Substitutions in an antibody Fv against a Big-1 domain protein

A lone histidine stands out on this face of the target, a Big-1 domain-containing protein from Streptomycetaceae. It sits on a strand, and in the starting antibody Fv several heavy-chain side chains gather around it.

Target: MTSDKKPVQLTARTVSGHVVANAPISGDFEATLTDTDGKPIVGRQITFYSTASGQRVGSATTDQSGIAKLNSGSKILDPVIVASTLTTGCEARFEGDDEYQAASAHAGTAVGV

Starting Fv: VH: QVQLVQSGAEVKKPGSSVKVSCKASGYSLLGDYIHWVRQAPGQGLEWMGWILPGDGNTQYNEKFKGRVTITADKSTSTAYMELSSLRSEDTAVYYCARRHDEVLYWGQGTTVTVSS VL: DIQMTQSPSSLSASVGDRVTITCKASQNISYVLAWYQQKPGKAPKSLISSASTLQSGVPSRFSGSGSGTDFTLTISSLQPEDFATYFCQQQLLLPSTFGQGTKVEIK

Computed backbone of the complex, before any changes:
Amino acid sequence: MTSDKKPVQLTARTVSGHVVANAPISGDFEATLTDTDGKPIVGRQITFYSTASGQRVGSATTDQSGIAKLNSGSKILDPVIVASTLTTGCEARFEGDDEYQAASAHAGTAVGV
Amino acid sequence: QVQLVQSGAEVKKPGSSVKVSCKASGYSLLGDYIHWVRQAPGQGLEWMGWILPGDGNTQYNEKFKGRVTITADKSTSTAYMELSSLRSEDTAVYYCARRHDEVLYWGQGTTVTVSS
Amino acid sequence: DIQMTQSPSSLSASVGDRVTITCKASQNISYVLAWYQQKPGKAPKSLISSASTLQSGVPSRFSGSGSGTDFTLTISSLQPEDFATYFCQQQLLLPSTFGQGTKVEIK
């Protein structure tokens, strides 16, 4: 409200998650960034944080549809932190820039398909 | 650097409700979870729940299931915690705390006394 | 829920003493543990995050160590301002849980 920067809309979700003993822990975290008219905001970094610990899980850049997608299974991450994130959720955070205000959104767990 | 200012002390009767406010001074509430934690006299700290003011999502400790409601007003940068059906054991200092990355920054606390 | 057990519940010490406080988690919490200092009538103050990361403005006489289930807060040379109650907190899972506290008193 007190900024000359444009407000944004940010939503987040967990696309899928899999936590089993002695197997690679994997899951997809997804965030969608748009302006207030729903137009995609392209080329912006979204960072994902564990809801429980506040630790950084990873980041991804929004594509032409305004979607940033992080696949945690393809990265070298502390498996305890990834499992915590998949069970308690994550925060997707956009830090803002010269044009756009910062925003954040919570992604809970999703029932996989 | 972040300052959280909480509402003043309250004295309540059993069965009533209390609503404590937590205003973020000089900062937007966006990007950080706001947690609520309480401390009964001479006791340790007990997590009650969080809100992410940016999207309004919440989660509560099951111990308080059905009695606690956490809300936020982004336009005033203020979070609220309401505890209903008060009992004498709810007498405590109630803290809000901003989670910035891995670190909590605490408000000054609000004393709630529940007595007949 | 993950239970956090601190030892000792209280201790008496003199200025200049080395003080060691332990915290044990009921299950593996990796390094996701914080330490707080609390003086009477005041809010907790963050000292250490992620088991060993010293917070800005906290004197270097404070240090933290451990991972998994066993964690230690050490004050290498106790100062008058360090007489307080110290708490650990696990931040790995919700509900987030705290140790019962360790009161450090002047001898």

Both the structures and the binding outcomes here come from computation and would need checking by experiment. HC and LC mark the binder's heavy and light chains, and residues with neither label belong to the target. Numbering runs sequentially along each chain.

1. LC Val32→Lys, compared with the starting design, produces much looser predicted binding. The CDR-L1 valine only grazes Ser53 and Gln55, and with lysine the Fv has no reliable placement. A long, charged side chain may be hard to accommodate in this background. The starting Fv remains the working design.

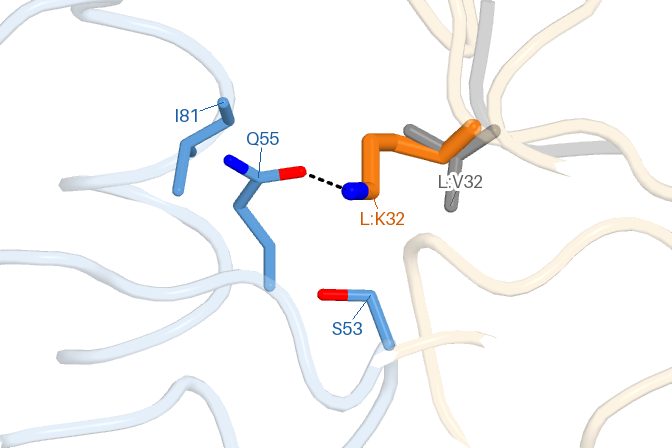
LC Val32→Lys beside Ser53, Gln55 and Ile81, with the old side chain gray, the new one orange and target residues blue. Here and below, any dashes link polar atoms that lie close in one sampled model; some don't hold up in repeat predictions, and the text doesn't count them.

2. The combination of HC Glu102→Asp, HC Val103→Thr and LC Leu92→Val seems to diminish computed affinity. Beforehand, HC Glu102 rests against Gln55, HC Val103 makes no lasting contact, and LC Leu92 meets Ser84 through packing and a backbone hydrogen bond. The candidate's pose is uncertain, so I cannot assign blame, and it is dropped.

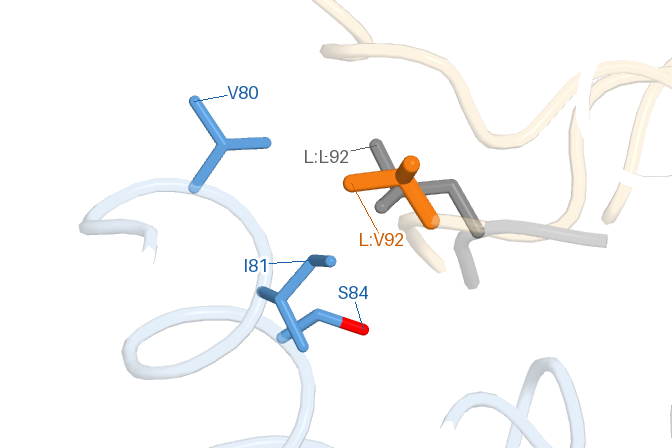
LC Leu92→Val with Val80, Ile81 and Ser84.

3. As for HC Gly31→Ile, LC Val32→Lys and LC Leu94→Phe, the Fv ends up binding better in the model. In CDR-H1, HC Ile31 trades glycine's backbone hydrogen bond to Arg93 for one to Ser104, and covers Ala102 and Ala103. LC Lys32 lies along Ser53, Gln55 and Ile81, hydrogen-bonding to Gln55. In CDR-L3, LC Phe94 adds Thr51 to leucine's contacts with Ala52 and Thr88. The extra packing plausibly outweighs a new like-charge approach between HC Asp32 and Glu91. The lysine fares badly alone, so its effect apparently depends on its companions. All three enter the working design.

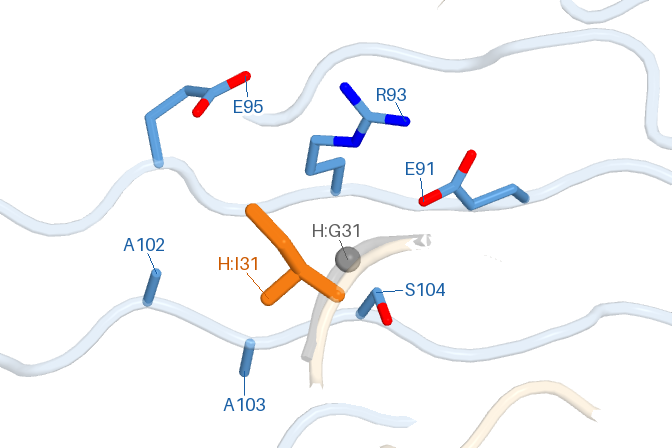
HC Gly31→Ile with Arg93, Ala102, Ala103 and Ser104.

4. HC Tyr33→Thr gives a predicted affinity loss. This CDR-H1 tyrosine hydrogen-bonds to Thr51 and His106 and leans on Thr51 and Glu91, whereas threonine scarcely reaches Glu91. A new HC Arg99 salt bridge to Glu91 and an HC Leu30 backbone hydrogen bond to Ser104 apparently cannot compensate. The tyrosine stays.

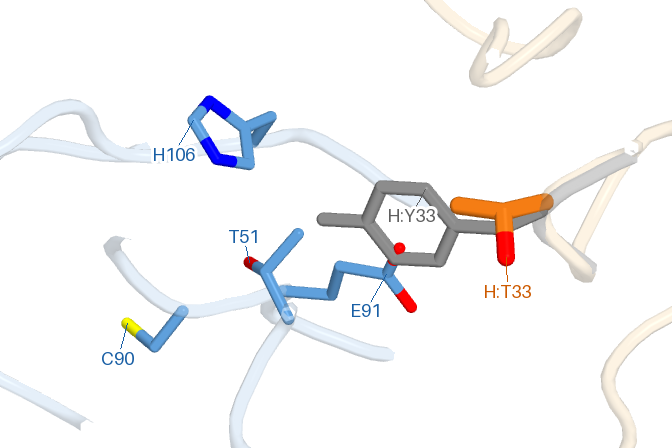
HC Tyr33→Thr with Thr51, Glu91 and His106.

5. There is reason to expect that HC Arg99→Ser makes binding much weaker. From CDR-H3, the arginine hydrogen-bonds to the backbone of Thr51 and Ala52 and lies against Ser53 and Gly54. Serine is probably too short to reach that loop. No convincing complex emerges, and the arginine is retained.

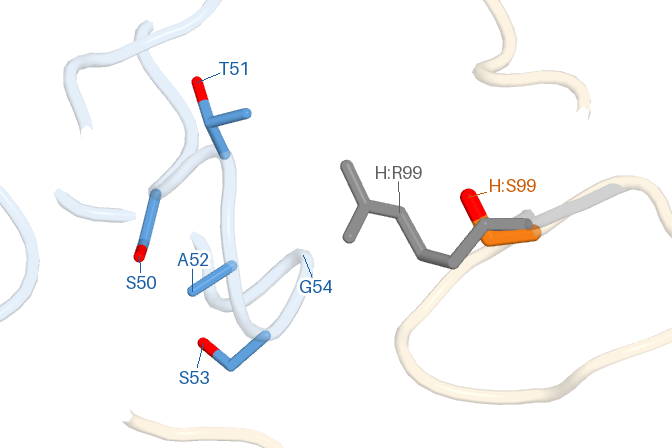
HC Arg99→Ser laid onto the earlier pose, with Thr51, Ala52, Ser53 and Gly54.

6. With LC Phe94→Tyr, the Fv is predicted to grip the target less well. The ring still meets Ala52 and Thr88 but loses Thr51. Perhaps the added hydroxyl shifts the ring or is costly to bury. The working design keeps phenylalanine.

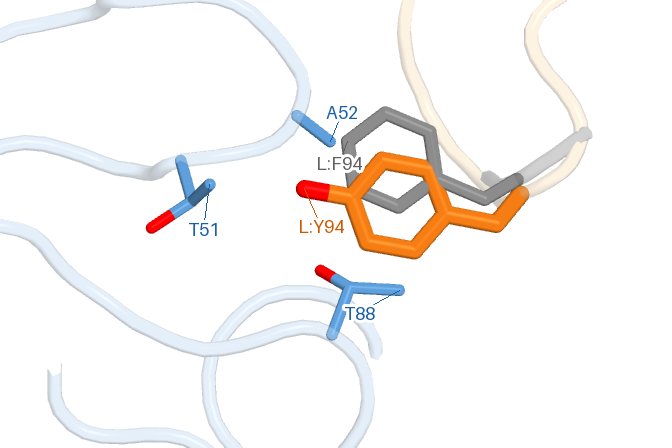
LC Phe94→Tyr with Thr51, Ala52 and Thr88.

7. HC Trp50→Ser, HC Asp55→Leu and LC Ser30→Gln produce far looser modelled binding than the working design. In CDR-H2, HC Trp50 covers Thr51 and His106, while HC Asp55 touches Ala105 and hydrogen-bonds to the His106 backbone. LC Ser30 hydrogen-bonds to Asp78 and nestles against Val80 and Ile81. The candidate cannot be placed reliably and is discarded. Losing the indole, losing the carboxylate or crowding the light-chain site could each contribute.

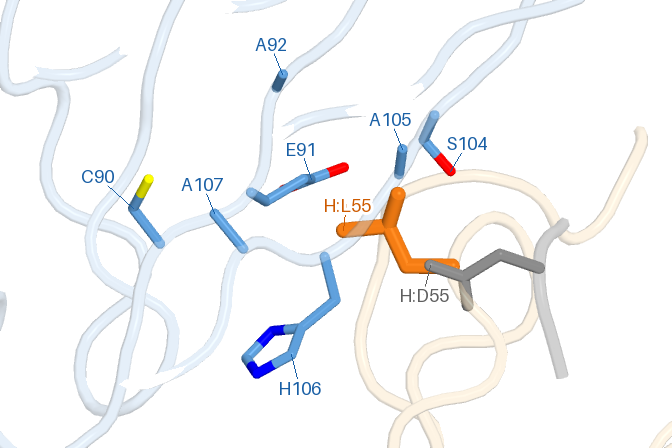
HC Asp55→Leu laid onto the earlier pose, with Ser104, Ala105 and His106.

8. Together, HC Leu52→Gln, LC Ser30→Val and LC Phe94→Tyr seem to diminish predicted affinity sharply. Glutamine puts a polar group where leucine contacts Ala105 and His106, valine lacks the hydroxyl that serine offers Asp78, and the tyrosine is already unfavorable alone. With no trustworthy pose their shares remain unclear, and none is kept.

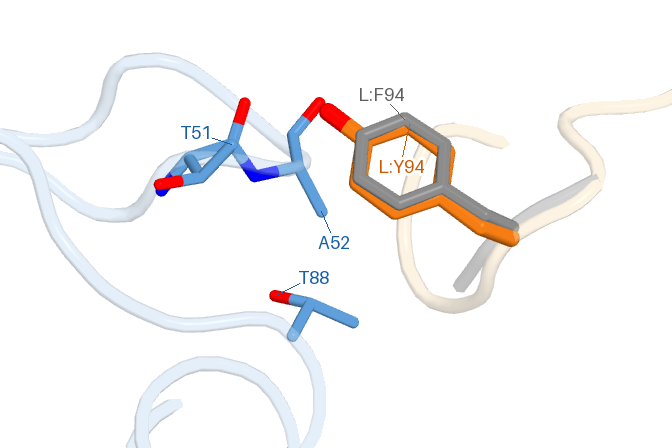
LC Phe94→Tyr laid onto the earlier pose, with Thr51, Ala52 and Thr88.

9. As for HC Ile31→Lys, the Fv ends up with far worse computed binding. Isoleucine suits the small nonpolar patch of Ala102 and Ala103, whereas lysine would bring a positive charge there, close to Arg93. That mismatch is an inference, since the candidate finds no settled orientation. Isoleucine stays.

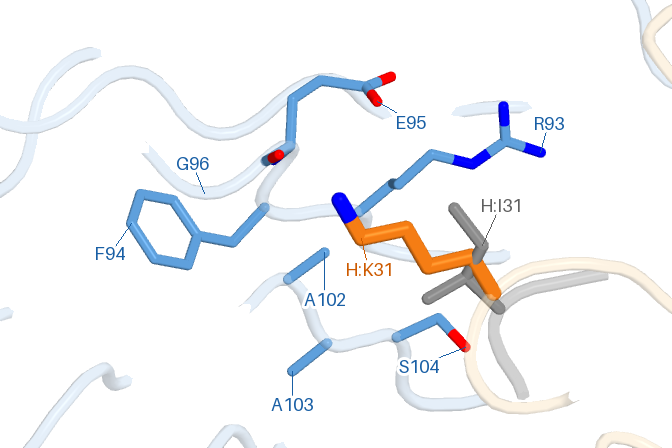
HC Ile31→Lys laid onto the earlier pose, with Arg93, Ala102, Ala103 and Ser104.

10. LC Asn28→Gly leaves predicted affinity roughly level. The CDR-L1 asparagine merely brushes Val80 and glycine makes no persistent contact, so there seems little to lose at this rim position. The working design is unchanged.

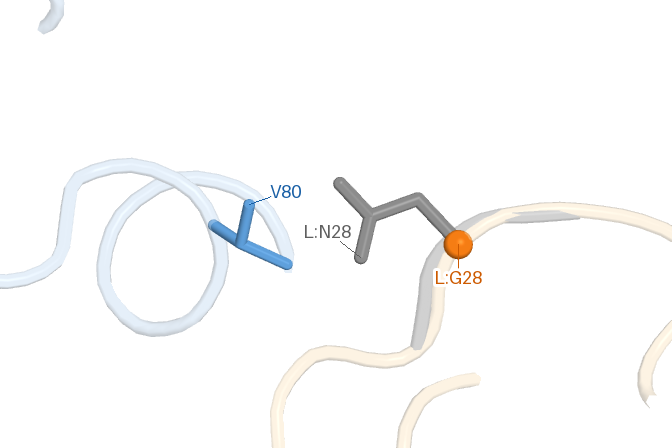
LC Asn28→Gly with Val80.

11. HC Ile31→Gly with LC Leu93→Ile can be expected to make binding much weaker. The first removes the side chain covering Ala102 and Ala103, and the second moves the branch point of a residue resting on Ser84. The pose becomes unreliable, and both are rejected. As in the first candidate, HC Gly31 is paired with LC Lys32, which is suggestive but does not clear the other substitution.

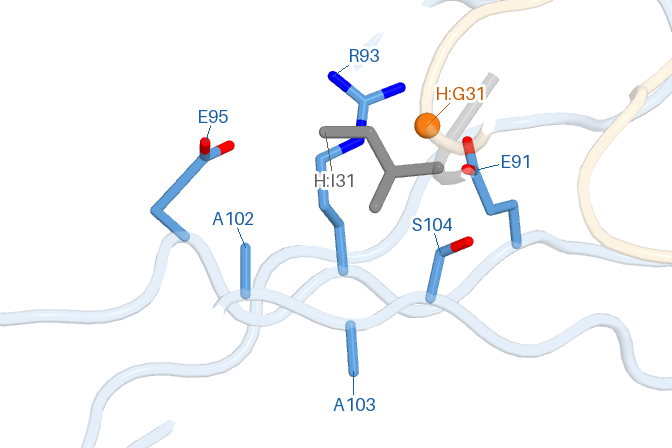
HC Ile31→Gly with Arg93, Ala102, Ala103 and Ser104.

12. With HC Asn57→Leu and HC Asp101→Asn, the modelled grip is far worse. HC Asn57 sits against His106. HC Asp101 only skims Tyr49, Ser53, Gly54 and Arg93 here, though it forms a salt bridge with Arg93 in the starting complex. Losing that charge or changing the histidine's neighbor could matter, but there is no dependable structure to consult. Neither goes forward.

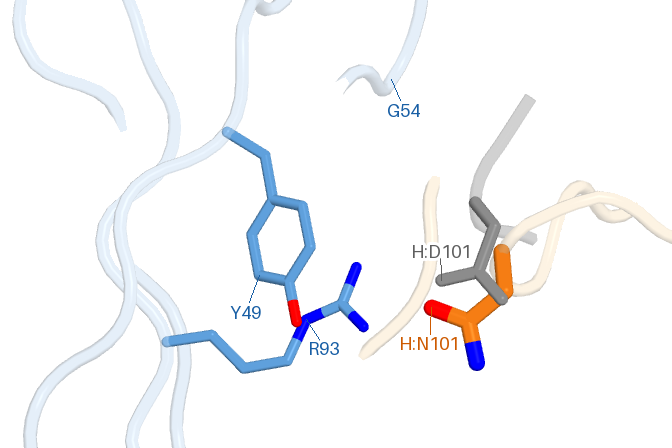
HC Asp101→Asn laid onto the earlier pose, with Tyr49, Gly54 and Arg93.

13. HC Gly54→His and LC Ser96→Gln produce tighter predicted binding than the working design. Where the CDR-H2 glycine hardly meets Ser104, histidine hydrogen-bonds to that residue's backbone and packs against Ala103. In CDR-L3, serine has no stable contact, but the longer glutamine hydrogen-bonds to the Ala52 backbone. Both appear to bridge gaps to the target's main chain, and they are adopted as a pair.

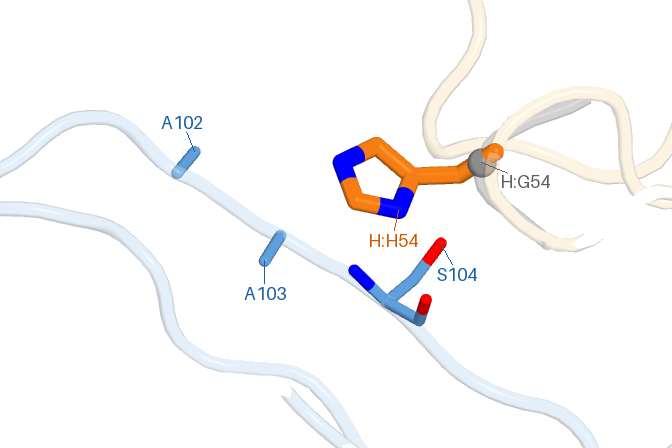
HC Gly54→His with Ala102, Ala103 and Ser104.

14. LC Leu92→Val seems to enhance computed affinity. Valine keeps the backbone hydrogen bond to Ser84 but gives up leucine's packing against Val80 and Ser84, so the contacts do not explain the gain. It joins the working design. The second candidate's loss may therefore reflect its heavy-chain substitutions or its different background.

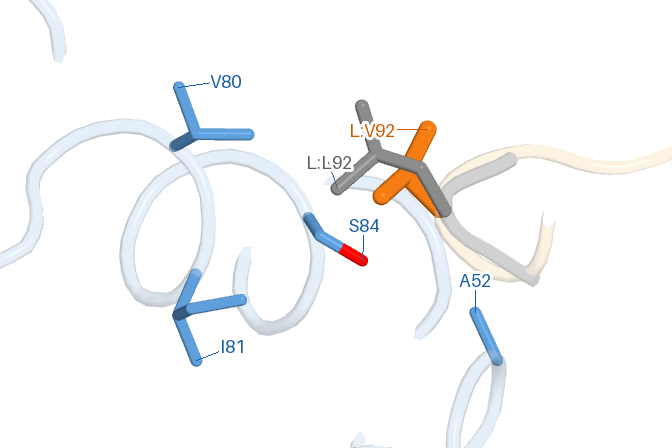
LC Leu92→Val with Ala52, Val80, Ile81 and Ser84.

15. As for HC Asp55→Glu and LC Gln91→Thr, the Fv is predicted to end up binding worse. Glutamate preserves the Ala105 contact and the hydrogen bond to the His106 backbone, and threonine preserves the packing and main-chain hydrogen bond with Ser53. HC His54, however, loses packing against Ser104. The longer acid may nudge CDR-H2, though the evidence is thin. Neither is kept.

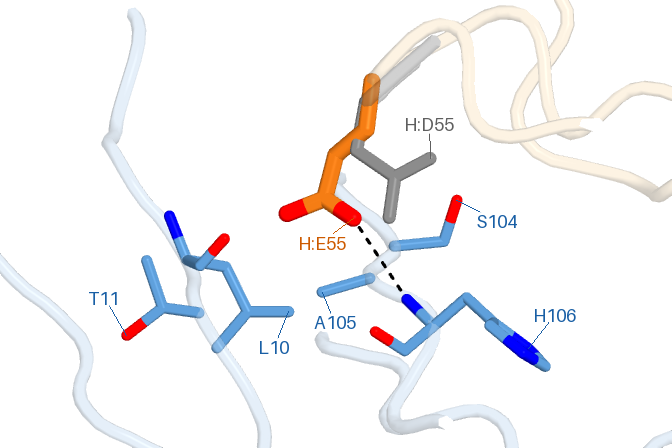
HC Asp55→Glu with Ser104, Ala105 and His106.

The best design is candidate 14, predicted to bind far better than the start and modelled with a confident interface. It carries HC Gly31→Ile, HC Gly54→His, LC Val32→Lys, LC Leu92→Val, LC Leu94→Phe and LC Ser96→Gln.

Final Fv: VH: QVQLVQSGAEVKKPGSSVKVSCKASGYSLLIDYIHWVRQAPGQGLEWMGWILPHDGNTQYNEKFKGRVTITADKSTSTAYMELSSLRSEDTAVYYCARRHDEVLYWGQGTTVTVSS VL: DIQMTQSPSSLSASVGDRVTITCKASQNISYKLAWYQQKPGKAPKSLISSASTLQSGVPSRFSGSGSGTDFTLTISSLQPEDFATYFCQQQVLFPQTFGQGTKVEIK

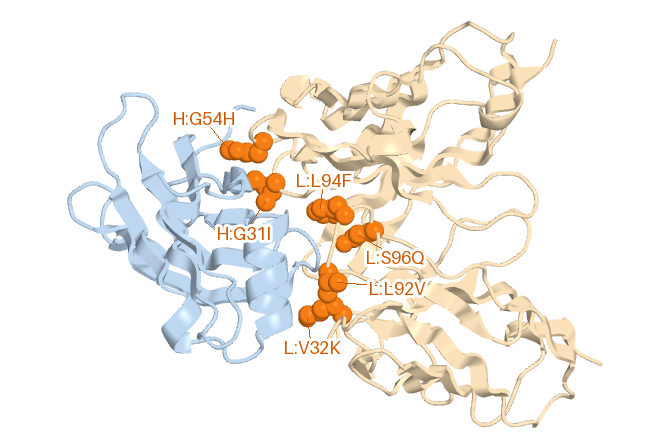
The final complex, with the target pale blue, the binder pale orange and side chains that differ from the start as orange spheres.

The predictions favor a binder that holds both the Ala102–His106 stretch and the Thr51–Gln55 segment, often through the target's backbone. Single substitutions support nonpolar HC Ile31 over the alanines, aromatic and hydrogen-bonding HC Tyr33 between Thr51 and His106, the long donor HC Arg99 at the loop, the plain ring of LC Phe94, and compact LC Val92. Grouped substitutions point less directly to HC His54, LC Gln96 and LC Lys32 as polar side chains with enough reach, to HC Trp50, HC Leu52, HC Asp55 and HC Asn57 around His106, and to acidic HC Asp101 facing Arg93. The models argue against shortening HC Tyr33 or HC Arg99, replacing HC Ile31 with a positive charge, adding a hydroxyl to LC Phe94, or introducing LC Lys32 on its own.